The target was the Ig-like domain of human V-set and transmembrane domain-containing protein 4.

Target sequence: LNVTVSPGPVVDYLEGENATLLCHVSQKRRKDSLLAVRWFFAHSFDSQEALMVKMTKLRVVQYYGNFSRSAKRRRLRLLEEQRGALYRLSVLTLQPSDQGHYVCRVQEISRHRNKWTAWSNGSSATEMRVIS

Starting minibinder sequence: DDDGEVEFIVDLNVKYELSEKIKKMVEFEAFVKFMEAIQEEIGTIDIEVLPGGRQRIILTKRQFRRLMKVLREKGVSLEEFLEAFKEFLRSLSQ

The two are predicted to dock like this:
Amino acid sequence: LNVTVSPGPVVDYLEGENATLLCHVSQKRRKDSLLAVRWFFAHSFDSQEALMVKMTKLRVVQYYGNFSRSAKRRRLRLLEEQRGALYRLSVLTLQPSDQGHYVCRVQEISRHRNKWTAWSNGSSATEMRVIS
Amino acid sequence: DDDGEVEFIVDLNVKYELSEKIKKMVEFEAFVKFMEAIQEEIGTIDIEVLPGGRQRIILTKRQFRRLMKVLREKGVSLEEFLEAFKEFLRSLSQ
Repeated sequence: LNVTVSPGPVVDYLEGENATLLCHVSQKRRKDSLLAVRWFFAHSFDSQEALMVKMTKLRVVQYYGNFSRSAKRRRLRLLEEQRGALYRLSVLTLQPSDQGHYVCRVQEISRHRNKWTAWSNGSSATEMRVIS
Repeated sequence: DDDGEVEFIVDLNVKYELSEKIKKMVEFEAFVKFMEAIQEEIGTIDIEVLPGGRQRIILTKRQFRRLMKVLREKGVSLEEFLEAFKEFLRSLSQ
């Protein structure tokens, strides 16, 4: 897979704005494969990434950790567009704590005999700054 | 805004024996087609992943009403749907 995130490599937003990050995906190896798309957040370059949200087929969006709490979950929106070529993460009503590194990691998988097989993957990141 | 939310919690660590109806529903390709029809009506389904293997399924009241309409049309009870959907979520966790 070829995976790129835009805007980047650094993007600025004002506190209170809605941010949009785009994960562009191309070069699937298999026509019948699925994409598992995961967004991760890290407060700084050196901090550990925390899984925010995962999407696979059927537009089921799973929120993890602190991002599963009702207030924070409601400020996040993950959408698939362009028939799986684009995954849009929106972070609504930005707060200073949203500043950090957003990483899109994508895995190409298929299901056979009740098991998942991985074919390819890719990742890309951007730094979001929230200006008060 | 919302008129509130309807929530269902499933525990992926708890397995019951499935009826023959549910066994057919949870075949992956068959369930994917079943869910496509549902999601055409209700859109994205949000899930909160909880500690201990539980997941919370979150629907607006509007989404729930539309879900119940589709389930009635397909002759599927809410209980049957939740059991089948739990098995689907378990498959995604592997």

All structures and binding effects described here were computed rather than measured, and would need confirmation by experiment.

The first design carried Q39G/I42K/E48K/Q55V. In the starting binder, Q39 lay against target L58 and hydrogen-bonded to its backbone, E48 touched target S68 and formed a salt bridge with R73, Q55 hydrogen-bonded to target Q62, and I42 had no steady partner. Prediction placed the variant about level with the start, which remained the parent sequence. The binder adopted a different pose, with K42 against target W119, K48 against target N114, and G39 and V55 disengaged. The new contacts may have offset those lost.

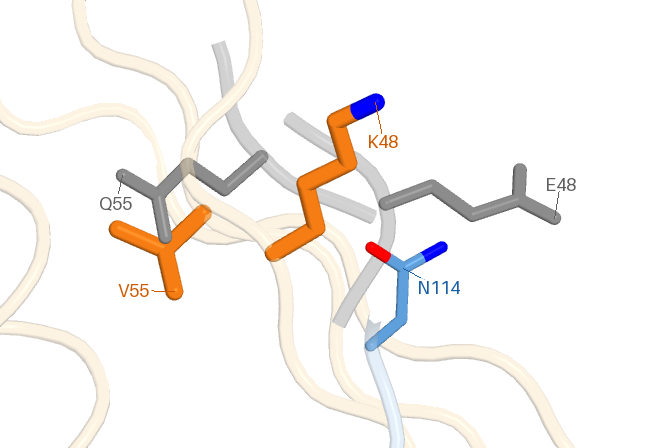
E48K and Q55V near target N114, with the old binder overlaid on the new pose, old side chains gray, new ones orange and target residues blue. These views use one predicted model apiece and draw its polar contacts as dashes; a bond that most other predictions lack is treated as absent in the text.

F88Y/L92D altered helix 4, where binder F88 rested on target L58 and L92 made a backbone hydrogen bond with target K54. Predicted affinity rose sharply, and this design became the parent sequence. Y88 still touched target L58 and added hydrogen bonds to its backbone and to T56. D92 met target T56 and formed salt bridges with K54 and K57. A hydroxyl and a carboxylate probably suited this polar, positively charged patch better than hydrocarbon side chains, although their contributions were not separated.

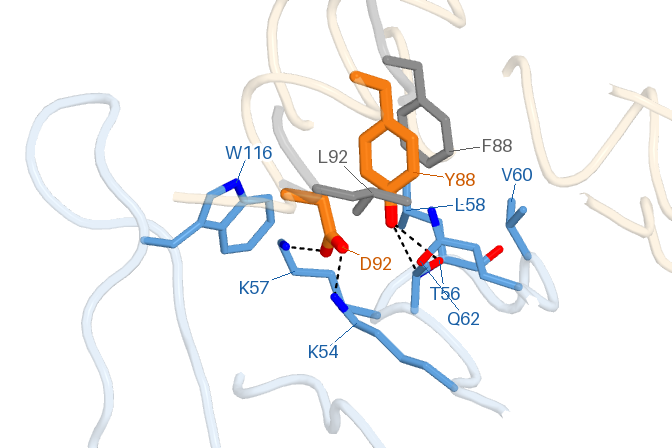
L92D and F88Y with target K54, T56, K57 and L58.

In helix 2, F34L/Q39N replaced a phenylalanine with no steady target contact and a glutamine that now hydrogen-bonded to the target backbone at L58 and R59. The computed binding outlook was positive, and both replacements were carried forward. N39 kept the bond to target L58, while binder M35 gained contact with target L58 and binder T44 with target R59. The shorter amide may have let the helix settle closer, but an indirect effect of L34 was also possible.

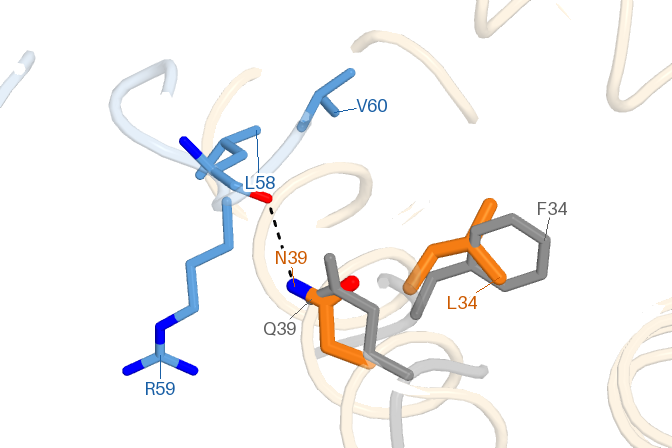
Q39N and F34L with target L58, R59 and V60.

D46I/S93A changed binder D46, which lay against target Y63 from strand 2, and S93, a helix 4 residue without a steady partner. Set against the parent sequence, the variant was modelled as a roughly equivalent binder and was not kept. I46 reached both V61 and Y63 of the target, but binder T44 lost target R59, so the changes may have cancelled.

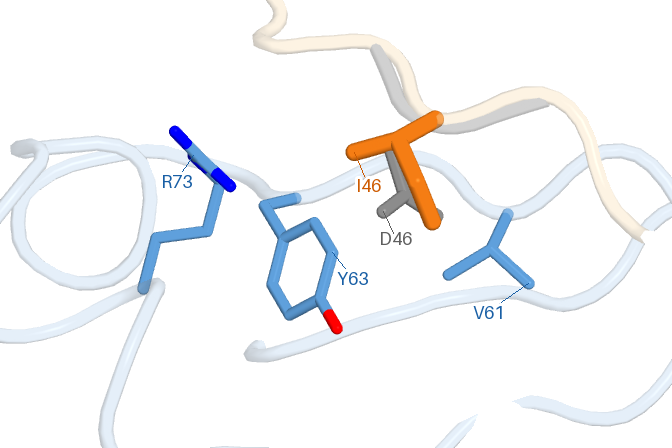
D46I with target V61, Y63 and R73.

E5Q/V49R involved two binder strands. E5, in strand 1, formed a salt bridge with target R74. V49, in strand 2, fitted against target Q62, Y63 and Y64 and paired its backbone with that of Y63. The variant was expected to bind far less tightly than the parent sequence and was dropped. R49 retained only target Y64, and Q5 merely grazed target R73 and R74. Disrupted strand pairing and the lost charge pair probably both contributed.

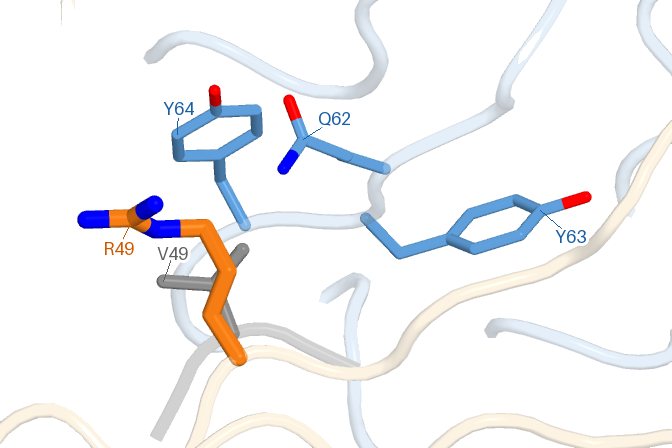
V49R with target Q62, Y63 and Y64.

I38V/D46I again replaced the binder aspartate beside target Y63, this time with a helix 2 isoleucine that made no lasting contact. Judged against the parent sequence, the predicted hold was neither firmer nor looser, and the parent stayed. V38 found no partner, I46 again spanned target V61 and Y63, and binder T44 again lost target R59. Extra hydrophobic contact at position 46 seemed to bring little net benefit.

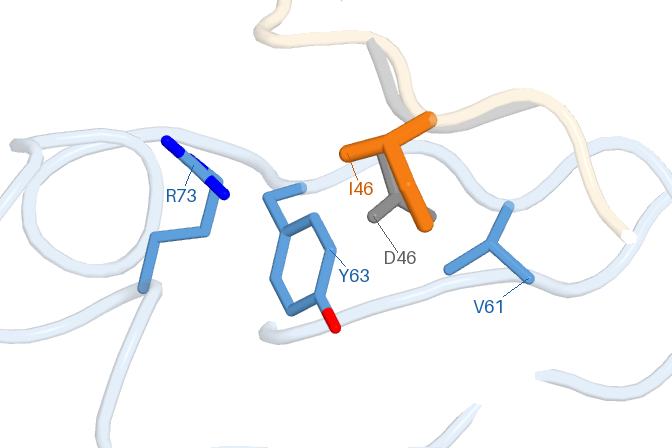
D46I beside target V61, Y63 and R73.

The next design combined G4E/D46I/S77T/S91E. Binder D46 touched target Y63, whereas loop residues G4 and T77's predecessor S77, like S91 in helix 4, had no steady contacts in the parent sequence. Prediction placed the variant above the parent, and all four replacements were adopted. E91 formed a salt bridge with target R111 and lay against W116, I46 behaved as before, and neither loop residue engaged the target. Because D46I had twice appeared in neutral designs, E91 was a plausible source of the gain, though it was not tested alone.

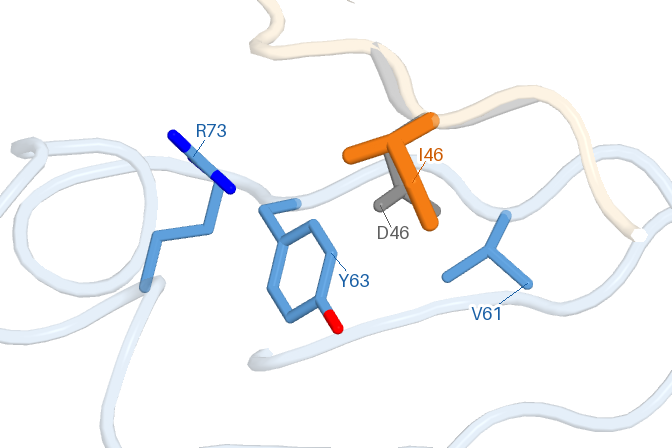
D46I and target residues V61, Y63 and R73.

E5F/D92N removed two binder charges: E5 paired with target R73 and R74, and D92 with target K54 and K57. Predicted affinity went down, and the parent sequence was retained. F5 made no steady contact, while N92 kept a hydrogen bond to target K57 and a backbone hydrogen bond with K54. Asparagine is close to aspartate in shape, so lost charge attraction at one or both sites was the likely cause.

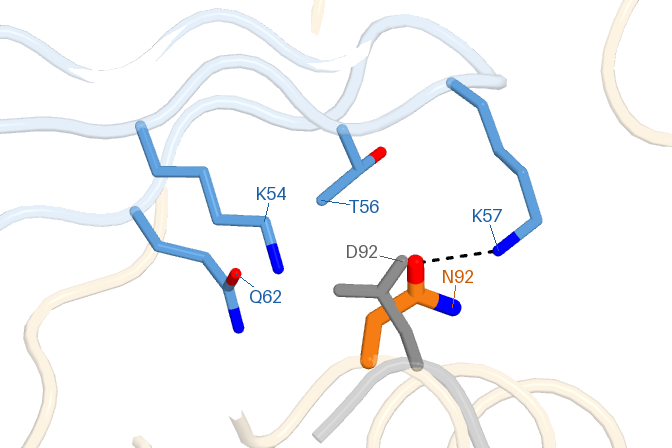
D92N with target K54, T56, K57 and Q62.

V49Y/E91S replaced the binder valine lying along target Q62, Y63 and Y64 and the glutamate that met target R111 and W116. The computed outlook was strongly negative, and the design was set aside. Y49 preserved the backbone bond to target Y63 and the contact with Y64 but no longer packed against Q62 or Y63, and S91 had no partner. A poorly fitting ring and a missing salt bridge could each have contributed.

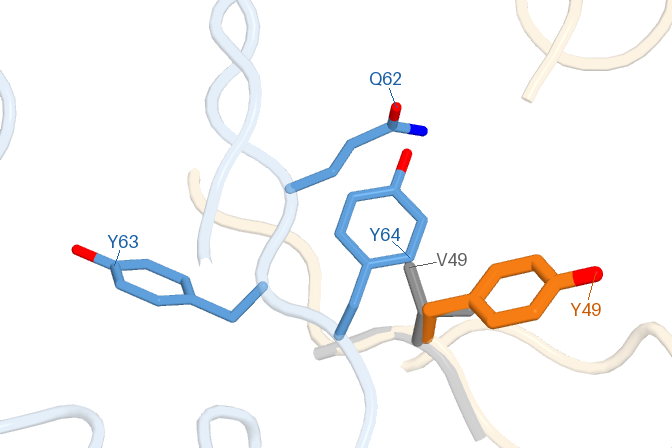
V49Y with target Q62, Y63 and Y64.

N39M/E48R/V49L/E91V changed the binder residues that engaged, respectively, the target's L58 backbone, S68 and R73, the Q62 to Y64 strand, and R111 and W116. Set against the parent sequence, this was predicted to be a much weaker binder and was discarded. No reliable binding arrangement emerged, so contacts could not explain the result. Removing two acids and placing an arginine near target R73 may have been electrostatically costly.

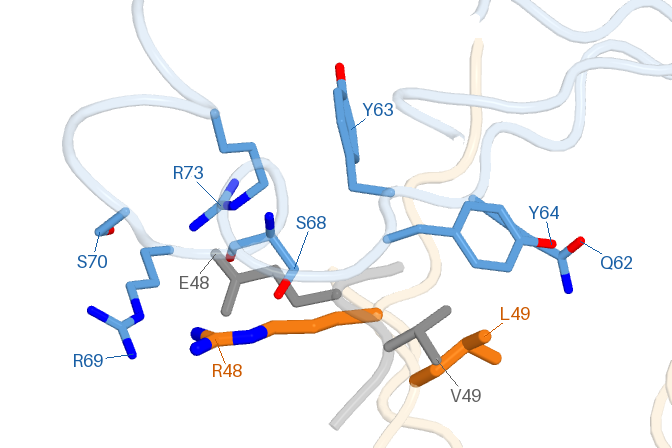
E48R and V49L with target Q62, Y63, Y64, S68 and R73.

V49A/D92Q shortened the binder valine beside target Q62, Y63 and Y64 and neutralized the aspartate paired with target K54 and K57. The variant was expected to bind much less tightly, leaving the parent sequence in place. Its position on the target was too uncertain to assign contacts. On chemical grounds, alanine offered less packing surface and glutamine could not form salt bridges.

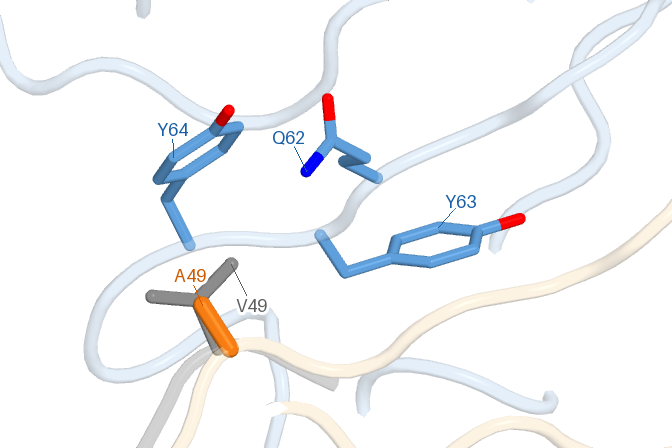
V49A with target Q62, Y63 and Y64.

N39V/F85M altered binder N39, which hydrogen-bonded to the backbone of target L58, and F85, which rested on target V60 from helix 4. The modelled hold was looser than that of the parent sequence, and neither replacement was kept. V39 only brushed target L58 and R59, and M85 made no lasting contact. Binder T44 regained target R59, apparently too little to make up for the missing amide and ring.

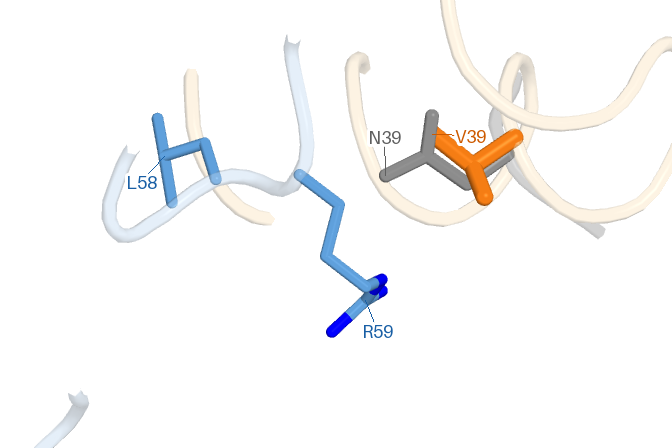
N39V with target L58 and R59.

Y88F/D92L restored two starting residues. Binder Y88 had hydrogen-bonded to target T56 and the L58 backbone, and D92 had paired with target K54 and K57. Prediction placed the reversion far below the parent sequence, and it was rejected. F88 touched only target L58, while L92 lay against target T56 and W116 and made a backbone hydrogen bond with K54. This supported the inference that the earlier gain had come from polar interactions.

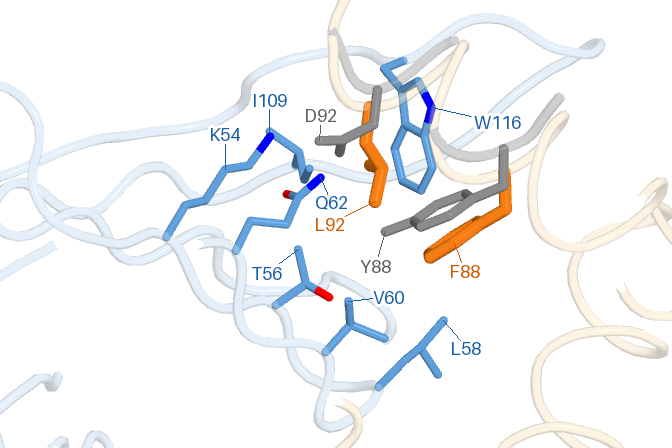
D92L and Y88F with target K54, T56, L58 and W116.

E48N/Y88N/E91L/D92K replaced the binder acids paired with target R73, R111, K54 and K57, along with the tyrosine bonded to target T56 and L58. Predicted affinity fell steeply, and the parent sequence stood. N48 hydrogen-bonded to target R73 and the S68 backbone, N88 scarcely reached target R111, and L91 and K92 contacted only target W116. These contacts probably could not substitute for the salt bridges and the ring, and the target's lysines may have repelled K92.

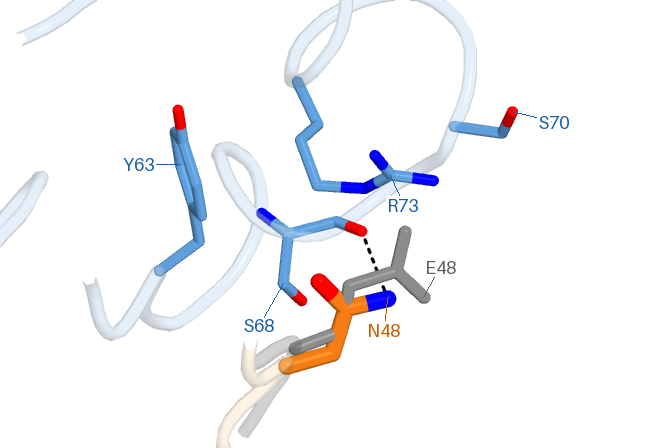
E48N with target Y63, S68, S70 and R73.

V49F/D92V put an aromatic ring at the binder position facing target Q62, Y63 and Y64, and a small hydrophobic group in place of the acid facing target K54 and K57. The computed outlook was strongly unfavorable, and the design was not pursued. The complex could not be modelled with confidence, so crowding at position 49 and lost charge at 92 remained only possible explanations.

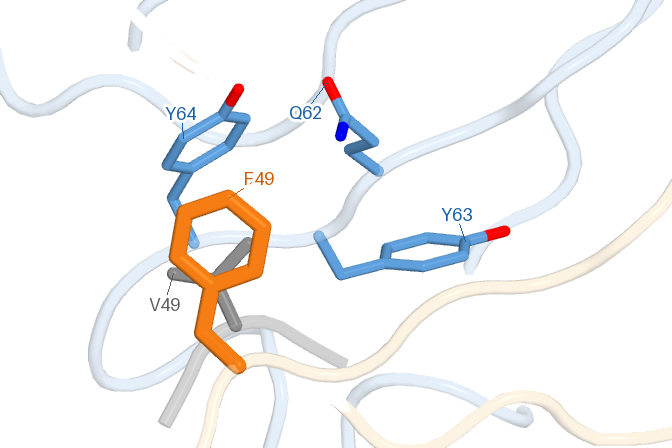
V49F with target Q62, Y63 and Y64.

T44F/I47Y/E48Y/D92Q centered on strand 2 and the preceding loop. Binder T44 touched target V60 and V61, I47 touched target V60 and Q62 while pairing with the V61 and Y63 backbone, and the two acids engaged target R73, K54 and K57. The variant was predicted to be a far weaker binder than the parent sequence and was dropped. No dependable pose was found, but the bulky rings may have obstructed strand pairing, compounding the loss of charge.

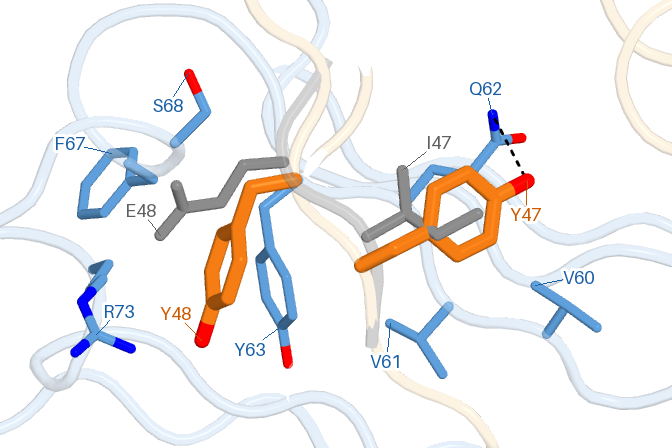
I47Y and E48Y with target V60, V61, Q62, Y63, S68 and R73.

F28S/N39H changed helix 2, where binder F28 lay against target R111 and W116 and N39 bonded to the backbone of target L58. The variant was expected to bind about as well as the parent sequence, which was retained. S28 hardly reached target R111, H39 rested on target R59, and binder E91 lost its salt bridge. New backbone hydrogen bonds from binder V26 and E27 to target R111 may have compensated.

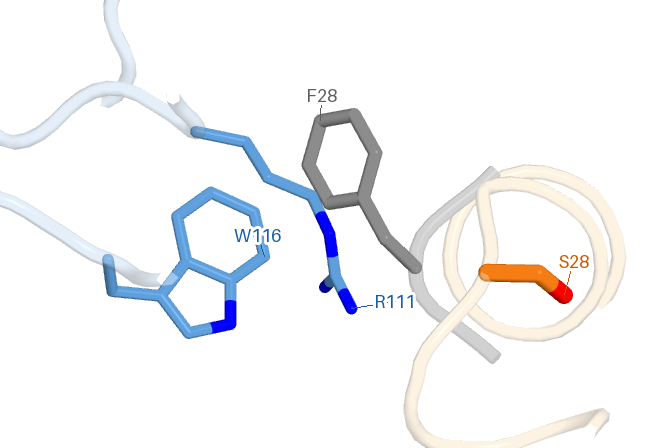
F28S with target R111 and W116.

Y88I/D92W replaced the binder tyrosine bonded to target T56 and L58 and the aspartate paired with target K54 and K57. Judged against the parent sequence, the predicted hold was much looser, and the design was discarded. I88 had no steady contact, while W92 spread over target L58, V60 and W116 and made a backbone hydrogen bond with K54. Broad hydrophobic contact seemed a poor exchange for the polar network.

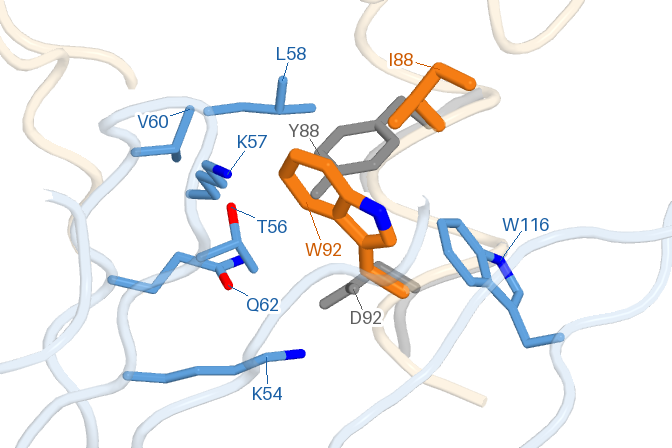
D92W and Y88I with target K54, T56, K57, L58, V60 and W116.

The best design overall carried G4E/F34L/Q39N/D46I/S77T/F88Y/S91E/L92D. It had a confidently modelled interface and was predicted to bind far better than the start.

Final sequence: DDDEEVEFIVDLNVKYELSEKIKKMVEFEAFVKLMEAINEEIGTIIIEVLPGGRQRIILTKRQFRRLMKVLREKGVTLEEFLEAFKEYLREDSQ

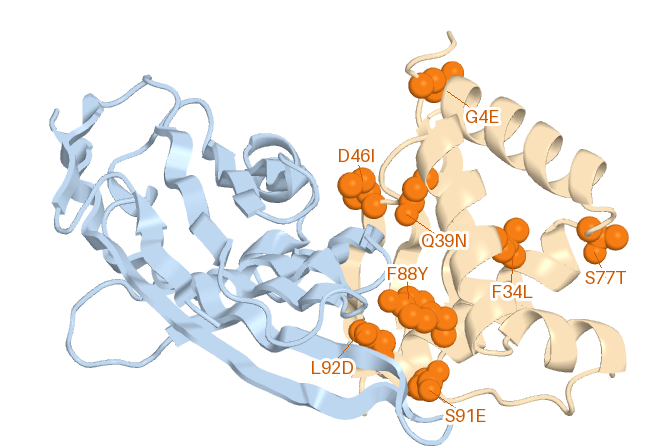
The final complex, with the target pale blue, the binder pale orange and side chains that differ from the start as orange spheres.

The predictions favored a binder whose backbone at positions 45, 47 and 49 paired with target V61 and Y63. Hydrophobic side chains flanked this pairing, with binder F31, V32 and M35 on target L58 and binder I47 and F85 on target V60. Compact, branched valine appeared best at position 49: every design with a smaller, larger or charged residue there fared far worse, although each also carried other replacements. Position 46 accepted aspartate or isoleucine, and a short amide suited position 39 without appearing essential.

The clearest predicted preference was for tyrosine at binder position 88 together with aspartate at 92, supplying hydrogen bonds to target T56 and the L58 backbone and salt bridges to K54 and K57. Glutamates at binder positions 5, 48 and 91 complemented target R73, R74 and R111, though backbone hydrogen bonds seemed able to satisfy R111 instead. The predictions argued against neutral or positive residues at 92, losing the tyrosine at 88, and bulky replacements at 47 and 49 along the paired strand.